The target is a HicA family addiction module toxin from Bacteria candidate phyla.

Target sequence: MTDDLGWRELINLAGVCWFVIFEGGKHTKVKAKSGKFITTIPRHHKLDRNLVKGIIKQFRLFGCDC

Starting antibody Fv, numbered sequentially along each chain: VH: QVQLVQSGAEVKKPGSSVKVSCKASGGSIRDVIISWVRQAPGQGLEWMGWIYQLVRKTNYAQKFQGRVIITADESSNTAYMELNSLKSEDTAVYYCAKRANTLGKGDSYGFAHALDIWGQGTMVTVSS VL: DIVLTQTPLSLPVSLGDQASISCRSSQSLLDSFGGNNLHWYLQKPGQSPKLLIYKVSNRYSGVPDRFSGSGSGTDFTLKISRVEAEDLGVYFCSQYPESNLFTFGAGTKLELK

In silico complex, binder last:
């Protein structure tokens, strides 16, 4: 599941989990609807596998069924 | 940019099922969120559901829950919408469409949730 | 459930006219960050819908600047400064709330007098 994932795929995942995103240039900030910070996503086509795992873990902690 | 090409028109009898295909090119069906929308003759647009195959997640509009099955096949790069127990009121053009993930120029937050790329539509006629 | 009400349902125009189409939501579309996920589509005869404007006022790629959108909360407007023949068709507003209730307005048919 985490192979060859990048910024675009994680943004789509944040979307289906009803998180809110904020553009920060090189990174996108992800917050819950409550305003609570979740994580940042680097703007790269392909991300390190461990980084992807960490971002998905943060999404799950905030209630994303992913 | 992803492009979506749908299967051809179908004529069905009441009580039967239809399975409409939506083949993606220019990107993987796994990596995009596909919505299905229908339009009865002379009427407006009605959302049916979406799939995000990357996480194997689907959601269906309440009206179609129990009658619609949305799937995706990564090997053929194709999404499918199956509608069961067809009735004459299911006569419509069925569209697949990709959800936009645009951050939007002039908007420093937010996810657009718009449908930016549409298939050409598949006419399904249900008649006795 | 959120209902989007478009007015008028039919808008007869002459080419070169200014046109204005309203979309009213039964509930505020304003999120906690001040944004609104209200979009506009154009469906020309015999074609699939095409995204025109997203998030109230942002023109999609290739959309001419004669199209503009405005509004907030419950009241939204699409304006066409000078109608051209290629603008004729049915305009839909839409929104997507959490809980999978994508909704569309009933449409406004822009047609020649």
């Amino acid at each position: 599941m985490t192979d060859d994932l990048g910024w675009r795929e994680l943004i789509n995942l944040a979307g289906v989990c009803w998180f809110v995103i904020f553009e920060g240039g090189k990174h996108t900030k992800v917050k819950a609807k409550s305003g609570k910070f979740i994580t940042t996503i680097p703007r790269h086509h392909k991300l390190d596998r461990n980084l992807v795992k960490g971002i998905i873990k943060q999404f799950r902690l905030f209630g994303c069924d992913c | 940019q992803v492009q979506l090409v749908q299967s051809g028109a179908e004529v069905k009898k009441p009580g039967s099922s239809v399975k409409v295909s939506c083949k993606a090119s220019g990107g993987s069906i796994r990596d995009v969120i596909i919505s299905w929308v229908r339009q009865a003759p002379g009427q407006g647009l009605e959302w049916m559901g979406w799939i995000y195959q990357l996480v194997r997640k689907t959601n269906y509009a309440q009206k179609f829950q129990g009658r619609v099955i949305i799937t995706a096949d990564e090997s053929s790069n194709t999404a499918y919408m199956e509608l069961n127990s067809l009735k004459s009121e299911d006569t419509a053009v069925y569209y697949c469409a990709k959800r936009a993930n645009t951050l939007g120029k002039g908007d420093s937050y937010g996810f657009a949730h718009a449908l930016d790329i549409w298939g050409q539509g598949t006419m399904v006629t249900v008649s006795s | 459930d959120i209902v989007l009400t478009q007015t008028p349902l039919s808008l007869p125009v002459s080419l070169g006219d200014q046109a204005s189409i309203s979309c009213r939501s039964s509930q505020s579309l304003l999120d906690s960050f001040g944004g609104n996920n209200l979009h506009w589509y154009l469906q020309k005869p015999g074609q699939s819908p095409k995204l025109l404007i997203y998030k109230v006022s942002n023109r999609y790629s290739g959309v001419p600047d004669r199209f503009s959108g405005s509004g907030s909360g419950t009241d939204f407007t699409l304006k066409i400064s000078r109608v051209e023949a290629e603008d004729l068709g049915v305009y839909f507003c839409s929104q997507y709330p959490e809980s999978n209730l994508f909704t569309f307005g009933a449409g406004t048919k822009l047609e020649l007098k």

Every structure and effect described here comes from computer prediction, and none has been measured.

## Mutant 1: heavy-chain 107

The swap Asp107→Gly removes a side chain in CDR-H3 that has no stable contact with the target. Computed binding is essentially unchanged, so the starting design remains the template, the best design so far, on which each mutant is built. Gly107 forms a backbone hydrogen bond with target Glu23, and light-chain Asn100 bonds to target Trp18. Heavy-chain Gly110, however, loses its backbone bond to target Ile21, which may cancel these additions.

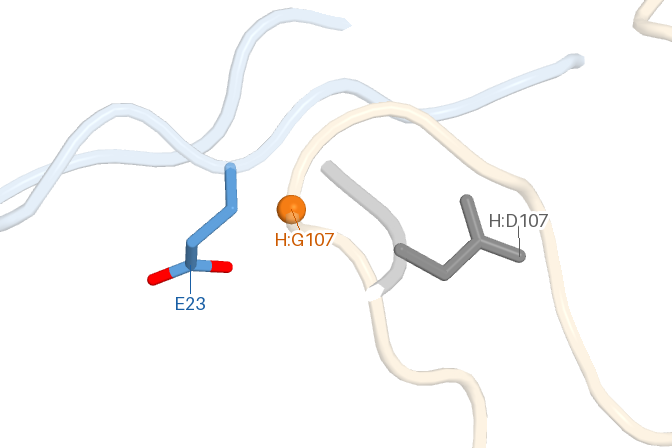
Heavy-chain Asp107→Gly near target Glu23, with the old side chain in gray, the new residue in orange and the target in blue. These views use one predicted model apiece and draw its polar contacts as dashes; a bond that most other predictions lack is treated as absent in the text.

## Mutant 2: heavy-chain 31 and 108

Asp31→Ser in CDR-H1 is paired with Ser108→Ile in CDR-H3. Asp31 lies against the like-charged target Glu9 and makes a backbone hydrogen bond with target Asn12, while Ser108 pairs its backbone with that of target Glu23. The result is a predicted gain, and this mutant becomes the template. Ser31 keeps both contacts and now hydrogen-bonds to Glu9, whereas Ile108 only grazes target Phe22 and Glu23. Replacing charge repulsion with a hydrogen bond is the likeliest benefit, although neither swap is tested alone.

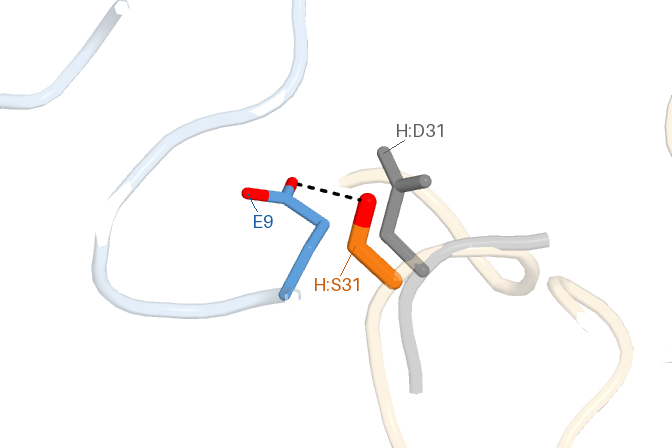
Heavy-chain Asp31→Ser beside target Glu9.

## Mutant 3: light-chain 97

Pro97→Asp alters a CDR-L3 residue that just brushes target Trp18. Computed binding goes up, and the swap is carried forward. Asp97 is as marginal to the interface as the proline, so the contacts do not explain the gain.

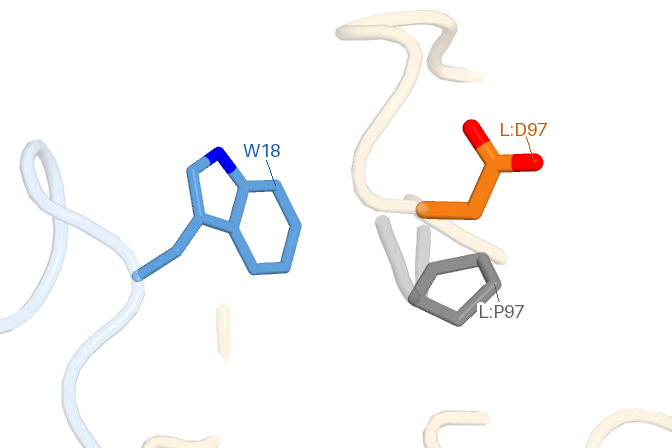
Light-chain Pro97→Asp near target Trp18.

## Mutant 4: heavy-chain 30

Arg30→Phe replaces a CDR-H1 residue in faint contact with target Leu5. The mutant is predicted to bind far more weakly and is dropped. Phe30 finds no lasting partner, and heavy-chain Tyr109 moves from target Phe22 to Glu23 as Ile108 settles against Phe22. Losing a positive charge near the target's acidic N-terminus may matter, but the local contacts hardly account for so large an effect.

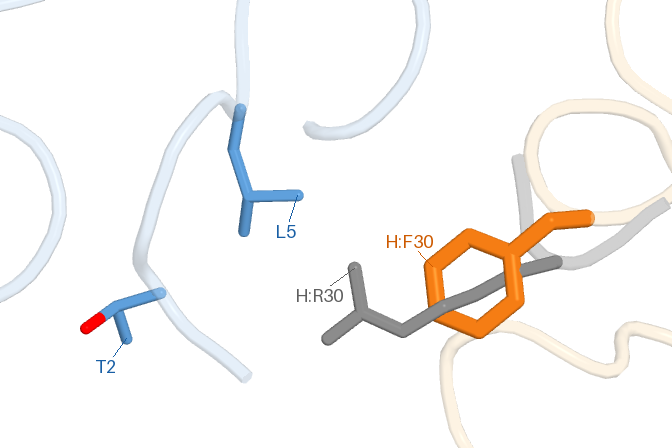
Heavy-chain Arg30→Phe with target Thr2 and Leu5.

## Mutant 5: light-chain 29

Leu29→Val shortens a CDR-L1 side chain with no persistent target contact. The swap is computed to be unfavorable, and the template stands. Val29 also stays clear of the target, but heavy-chain Tyr109 leaves target Phe22 and heavy-chain Leu54 reaches target Met1. The effect is presumably indirect, perhaps through the way Leu29 supports the neighboring loops.

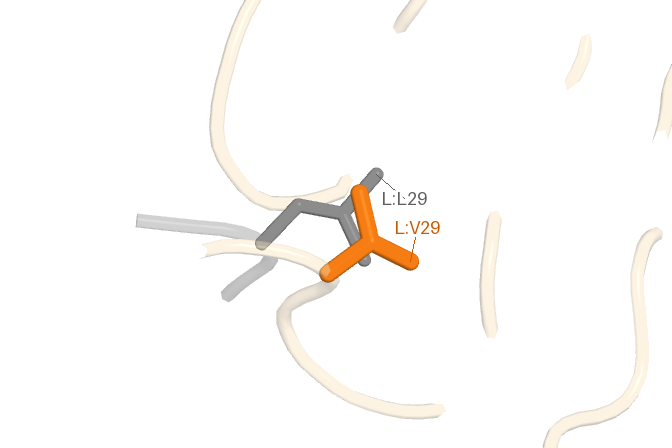
Light-chain Leu29→Val, with no target residue near enough to be shown.

## Mutant 6: heavy-chain 52 and 99, light-chain 96

This mutant combines heavy-chain Tyr52→Phe and Arg99→Gly with light-chain Tyr96→Trp. Tyr52, in CDR-H2, lies against Asn12, Leu13 and Val16 of the target helix and hydrogen-bonds to the Glu9 backbone. Arg99 skims target Val16, and Tyr96 rests on target Trp18.

Computed binding goes down, and the swaps are discarded. Phe52 keeps the packing without the hydrogen bond, Gly99 has no stable contact, and Trp96 still meets Trp18. The light chain gains hydrogen bonds to Trp18 and Val16, while heavy-chain Ile33 loses Asn12. The loss cannot be assigned to any one swap.

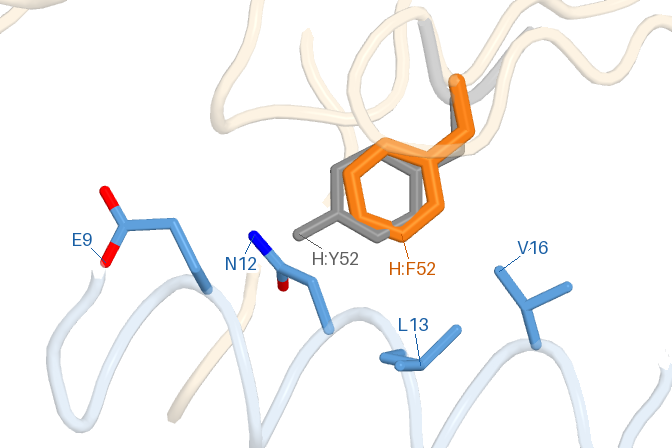
Heavy-chain Tyr52→Phe among target Glu9, Asn12, Leu13 and Val16.

## Mutant 7: heavy-chain 101 and 109

Asn101→Trp and Tyr109→Phe both fall in CDR-H3, where Asn101 now lies against target Arg8 and Tyr109 against target Phe22. Together they give a predicted loss, leaving the template as it is. Trp101 contacts target Ile11, and Phe109 shifts to target Glu23. Heavy-chain Phe111 loses Ile11 and His113 loses target Gly15, which suggests that the bulky indole crowds its neighbors off the helix, though the swap at 109 may contribute.

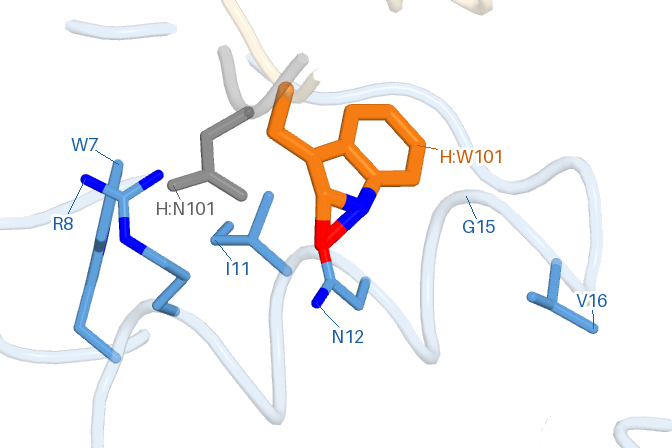
Heavy-chain Asn101→Trp with target Trp7, Arg8, Ile11, Asn12, Gly15 and Val16.

## Mutant 8: heavy-chain 57, 102 and 110

Lys57→Leu in CDR-H2 accompanies Thr102→Gly and Gly110→Val in CDR-H3. Lys57 lightly touches target Val16 and Asp65, Thr102 has no consistent partner, and Gly110 makes a backbone hydrogen bond with target Ile21. A large predicted loss follows, and nothing is retained. Leu57 remains peripheral, neither Gly102 nor Val110 engages the target, and light-chain Phe33 loses target Phe22. A β-branched valine may distort the loop beside the target strand, but the other swaps could share the cost.

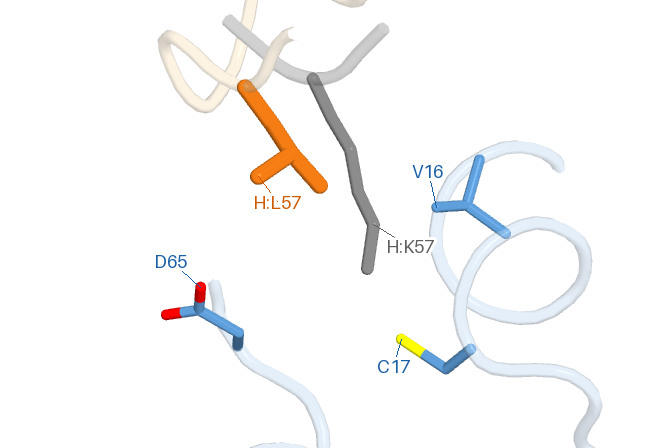
Heavy-chain Lys57→Leu near target Val16, Cys17 and Asp65.

## Mutant 9: heavy-chain 109

Tyr109→Ile removes the CDR-H3 ring that lies on target Phe22. This mutant is predicted to bind more weakly and is set aside. Ile109 contacts target Glu23 and forms a backbone hydrogen bond with Ile21, but leaves Phe22. Heavy-chain Ile33 also loses target Asn12. The new bond apparently does not repay the lost aromatic packing.

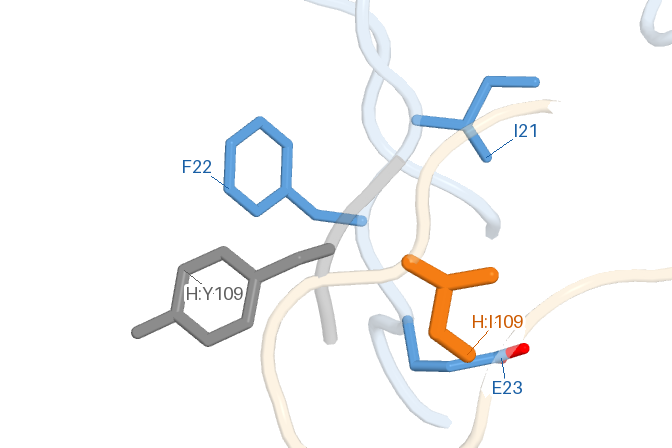
Heavy-chain Tyr109→Ile beside target Ile21, Phe22 and Glu23.

## Mutant 10: heavy-chain 110 and 111

Gly110→Glu and Phe111→Leu change adjacent CDR-H3 residues. Gly110 bonds to the backbone of target Ile21, and Phe111 fits against target Ile11, Gly15 and Ile21. Computed binding stays about level, so the template is kept.

The antibody nevertheless shifts on the target. Glu110 has no stable partner, Leu111 lies on Gly15 and Val16, and heavy-chain Ser31 loses Glu9 and Asn12. New hydrogen bonds from heavy-chain Arg30 to target Met1 and from Thr102 to target Arg8 may compensate. Glycine at 110 thus seems dispensable, at least in this altered pose.

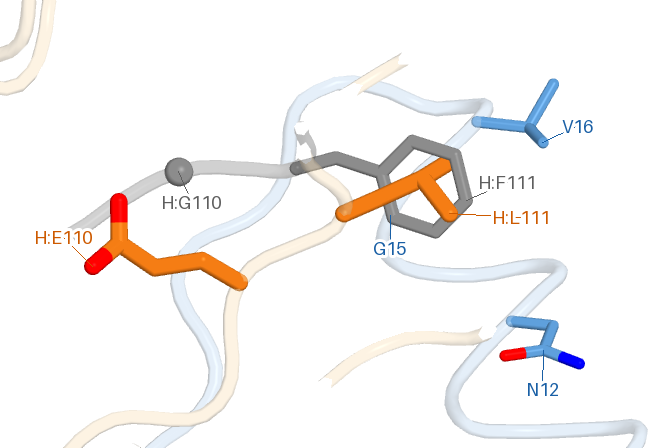
Heavy-chain Phe111→Leu and Gly110→Glu with target Asn12, Gly15 and Val16, the old binder superimposed on the new pose.

## Mutant 11: heavy-chain 31 and light-chain 98

Heavy-chain Ser31→Pro is combined with light-chain Glu98→Arg in CDR-L3. Ser31 hydrogen-bonds to target Glu9 and Asn12, while Glu98 lies on target Trp18 and forms a salt bridge with Lys33. The pair is computed to be unfavorable and is not adopted. Pro31 still touches Glu9 but makes neither bond, and Arg98 places a positive charge next to Lys33. Heavy-chain Ile33, Trp50 and Tyr52 also lose contacts with the helix. Either swap could plausibly be responsible.

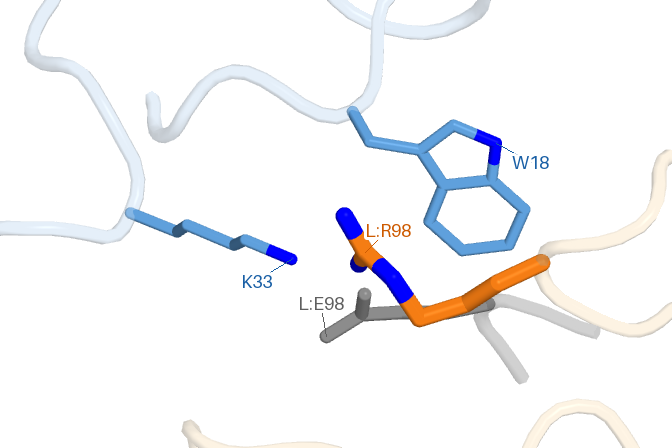
Light-chain Glu98→Arg with target Trp18 and Lys33.

## Mutant 12: heavy-chain 52, 101 and 113

Tyr52→Phe returns, now with Asn101→Asp and His113→Arg in CDR-H3. Tyr52 covers target Asn12, Leu13 and Val16 and bonds to the Glu9 backbone. Asn101 touches target Arg8, and His113 lies against target Gly15 and Trp18. The mutant is predicted to bind more tightly and takes over as the template.

Asp101 forms a salt bridge with Arg8 and a hydrogen bond with Asn12. Arg113 keeps Trp18 and bonds to the Gly15 backbone, and heavy-chain Phe111 adds target Ala14. Phe52 again preserves the packing but gives up the hydrogen bond. The new polar contacts probably drive the gain, although none is isolated. Since Phe52 appears in both a predicted gain and a predicted loss, its own effect is unresolved.

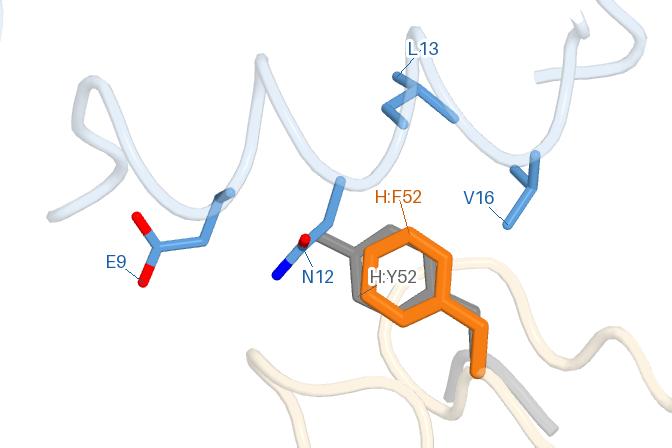
Heavy-chain Tyr52→Phe against target Glu9, Asn12, Leu13 and Val16.

## Mutant 13: heavy-chain 109 and light-chain 33

Heavy-chain Tyr109→Ile is joined by light-chain Phe33→Tyr in CDR-L1. Both original rings touch target Phe22, and Phe33 also meets target Val20 and Lys33. There is no appreciable change in computed binding, and the template stays. Ile109 only grazes the target strand, while Tyr33 keeps its packing and adds hydrogen bonds to the backbone of target Ala32 and Gly35. These may offset the cost of Ile109 seen in mutant 9, though the template has changed since then.

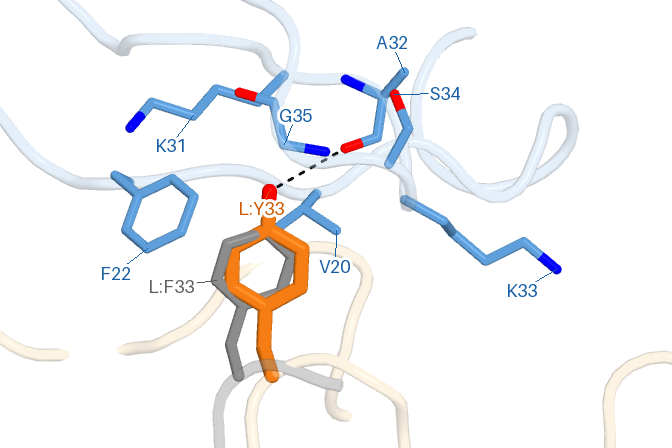
Light-chain Phe33→Tyr with target Val20, Phe22 and the Lys31 to Gly35 segment.

## Mutant 14: heavy-chain 109 and 110, light-chain 98

Heavy-chain Tyr109→Ile and Gly110→Val are combined with light-chain Glu98→Arg. In the template, Tyr109 contacts target Phe22, Gly110 brushes target Val20 and Ile21, and Glu98 lies on target Trp18 while pairing with Lys33. Computed binding falls, and the mutant is rejected. Ile109 moves to target Trp7, neither Val110 nor Arg98 holds a contact, and heavy-chain Phe111 loses target Ile11 and Ala14. Displacement of CDR-H3 and charge reversal near Lys33 may both contribute.

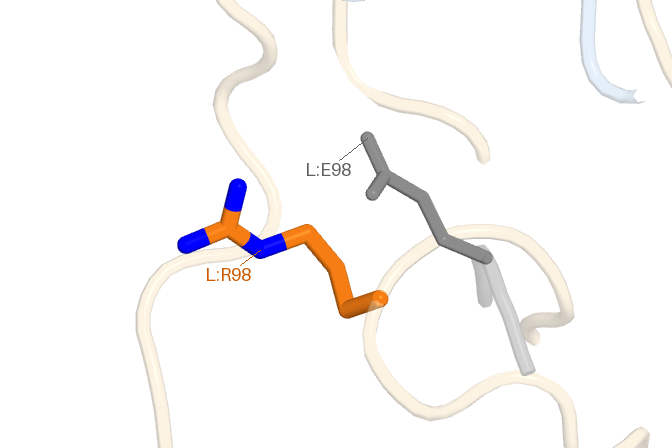
Light-chain Glu98→Arg with the old binder superimposed on the new pose and no target residue close enough to be shown.

## Mutant 15: heavy-chain 113 and light-chain 98

Heavy-chain Arg113→Tyr and light-chain Glu98→Tyr replace two residues that touch target Trp18. Arg113 also bonds to the backbone of target Gly15, and Glu98 pairs with target Lys33. The swaps are computed to be roughly neutral and are not carried forward. Tyr113 reproduces both of the arginine's contacts, and Tyr98 lies on Trp18 and Lys33 without a salt bridge. Packing and hydrogen bonding therefore seem able to stand in for these charges.

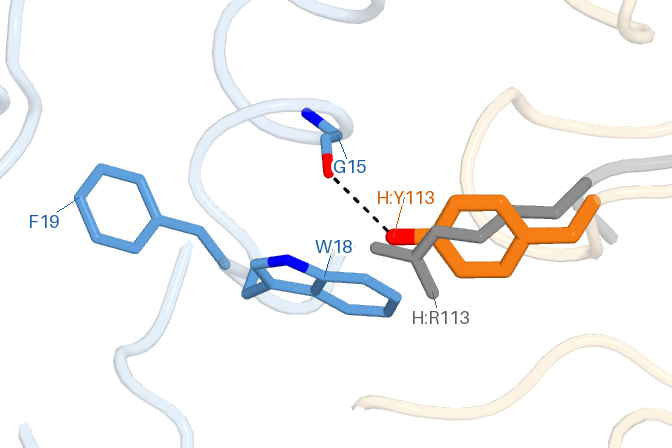
Heavy-chain Arg113→Tyr beside target Gly15, Trp18 and Phe19.

## The resulting design

Mutant 12 is the best design overall. It carries heavy-chain Ser31, Phe52, Asp101, Ile108 and Arg113 with light-chain Asp97. Its predicted gain over the starting design is large, although confidence in the modelled interface is only moderate.

Its sequence: VH: QVQLVQSGAEVKKPGSSVKVSCKASGGSIRSVIISWVRQAPGQGLEWMGWIFQLVRKTNYAQKFQGRVIITADESSNTAYMELNSLKSEDTAVYYCAKRADTLGKGDIYGFARALDIWGQGTMVTVSS VL: DIVLTQTPLSLPVSLGDQASISCRSSQSLLDSFGGNNLHWYLQKPGQSPKLLIYKVSNRYSGVPDRFSGSGSGTDFTLKISRVEAEDLGVYFCSQYDESNLFTFGAGTKLELK

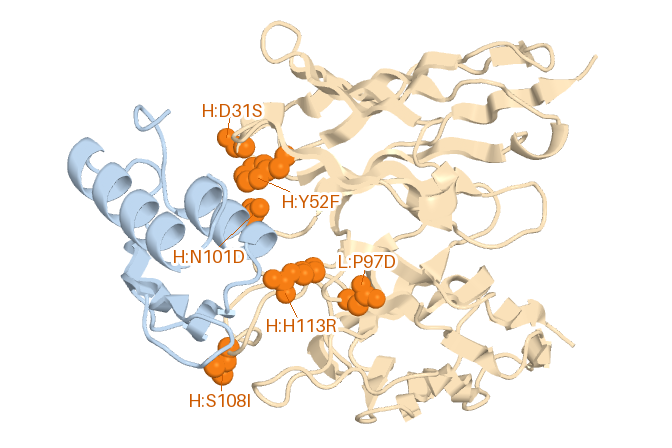
The whole complex, with the target in pale blue, the binder in pale orange and side chains that differ from the start as orange spheres.

Along the target helix, the predictions favor a small, neutral hydrogen-bond donor at heavy-chain 31 facing Glu9, and an acid at heavy-chain 101 facing Arg8. The helix surface from Ile11 to Val16 is covered by hydrophobic heavy-chain residues: Ile33, Trp50, an aromatic ring at 52, Val55 and Phe111. Heavy-chain 113 suits a long side chain, arginine or tyrosine, that can lie on target Trp18 and bond to the Gly15 backbone. Aromatic rings at heavy-chain 109 and light-chain 33 cover target Phe22, and light-chain Tyr96 and Asn100 engage Trp18. Light-chain 98 accepts glutamate or tyrosine beside target Lys33.

The predictions argue against like charges facing target Glu9 or Lys33, and against tryptophan at heavy-chain 101, proline at 31 or valine at 110, although all of these are judged only in combination with other swaps. Single swaps disfavor heavy-chain Ile109 and support keeping heavy-chain Arg30 and light-chain Leu29 and Asp97, even though these last three make little or no contact with the target.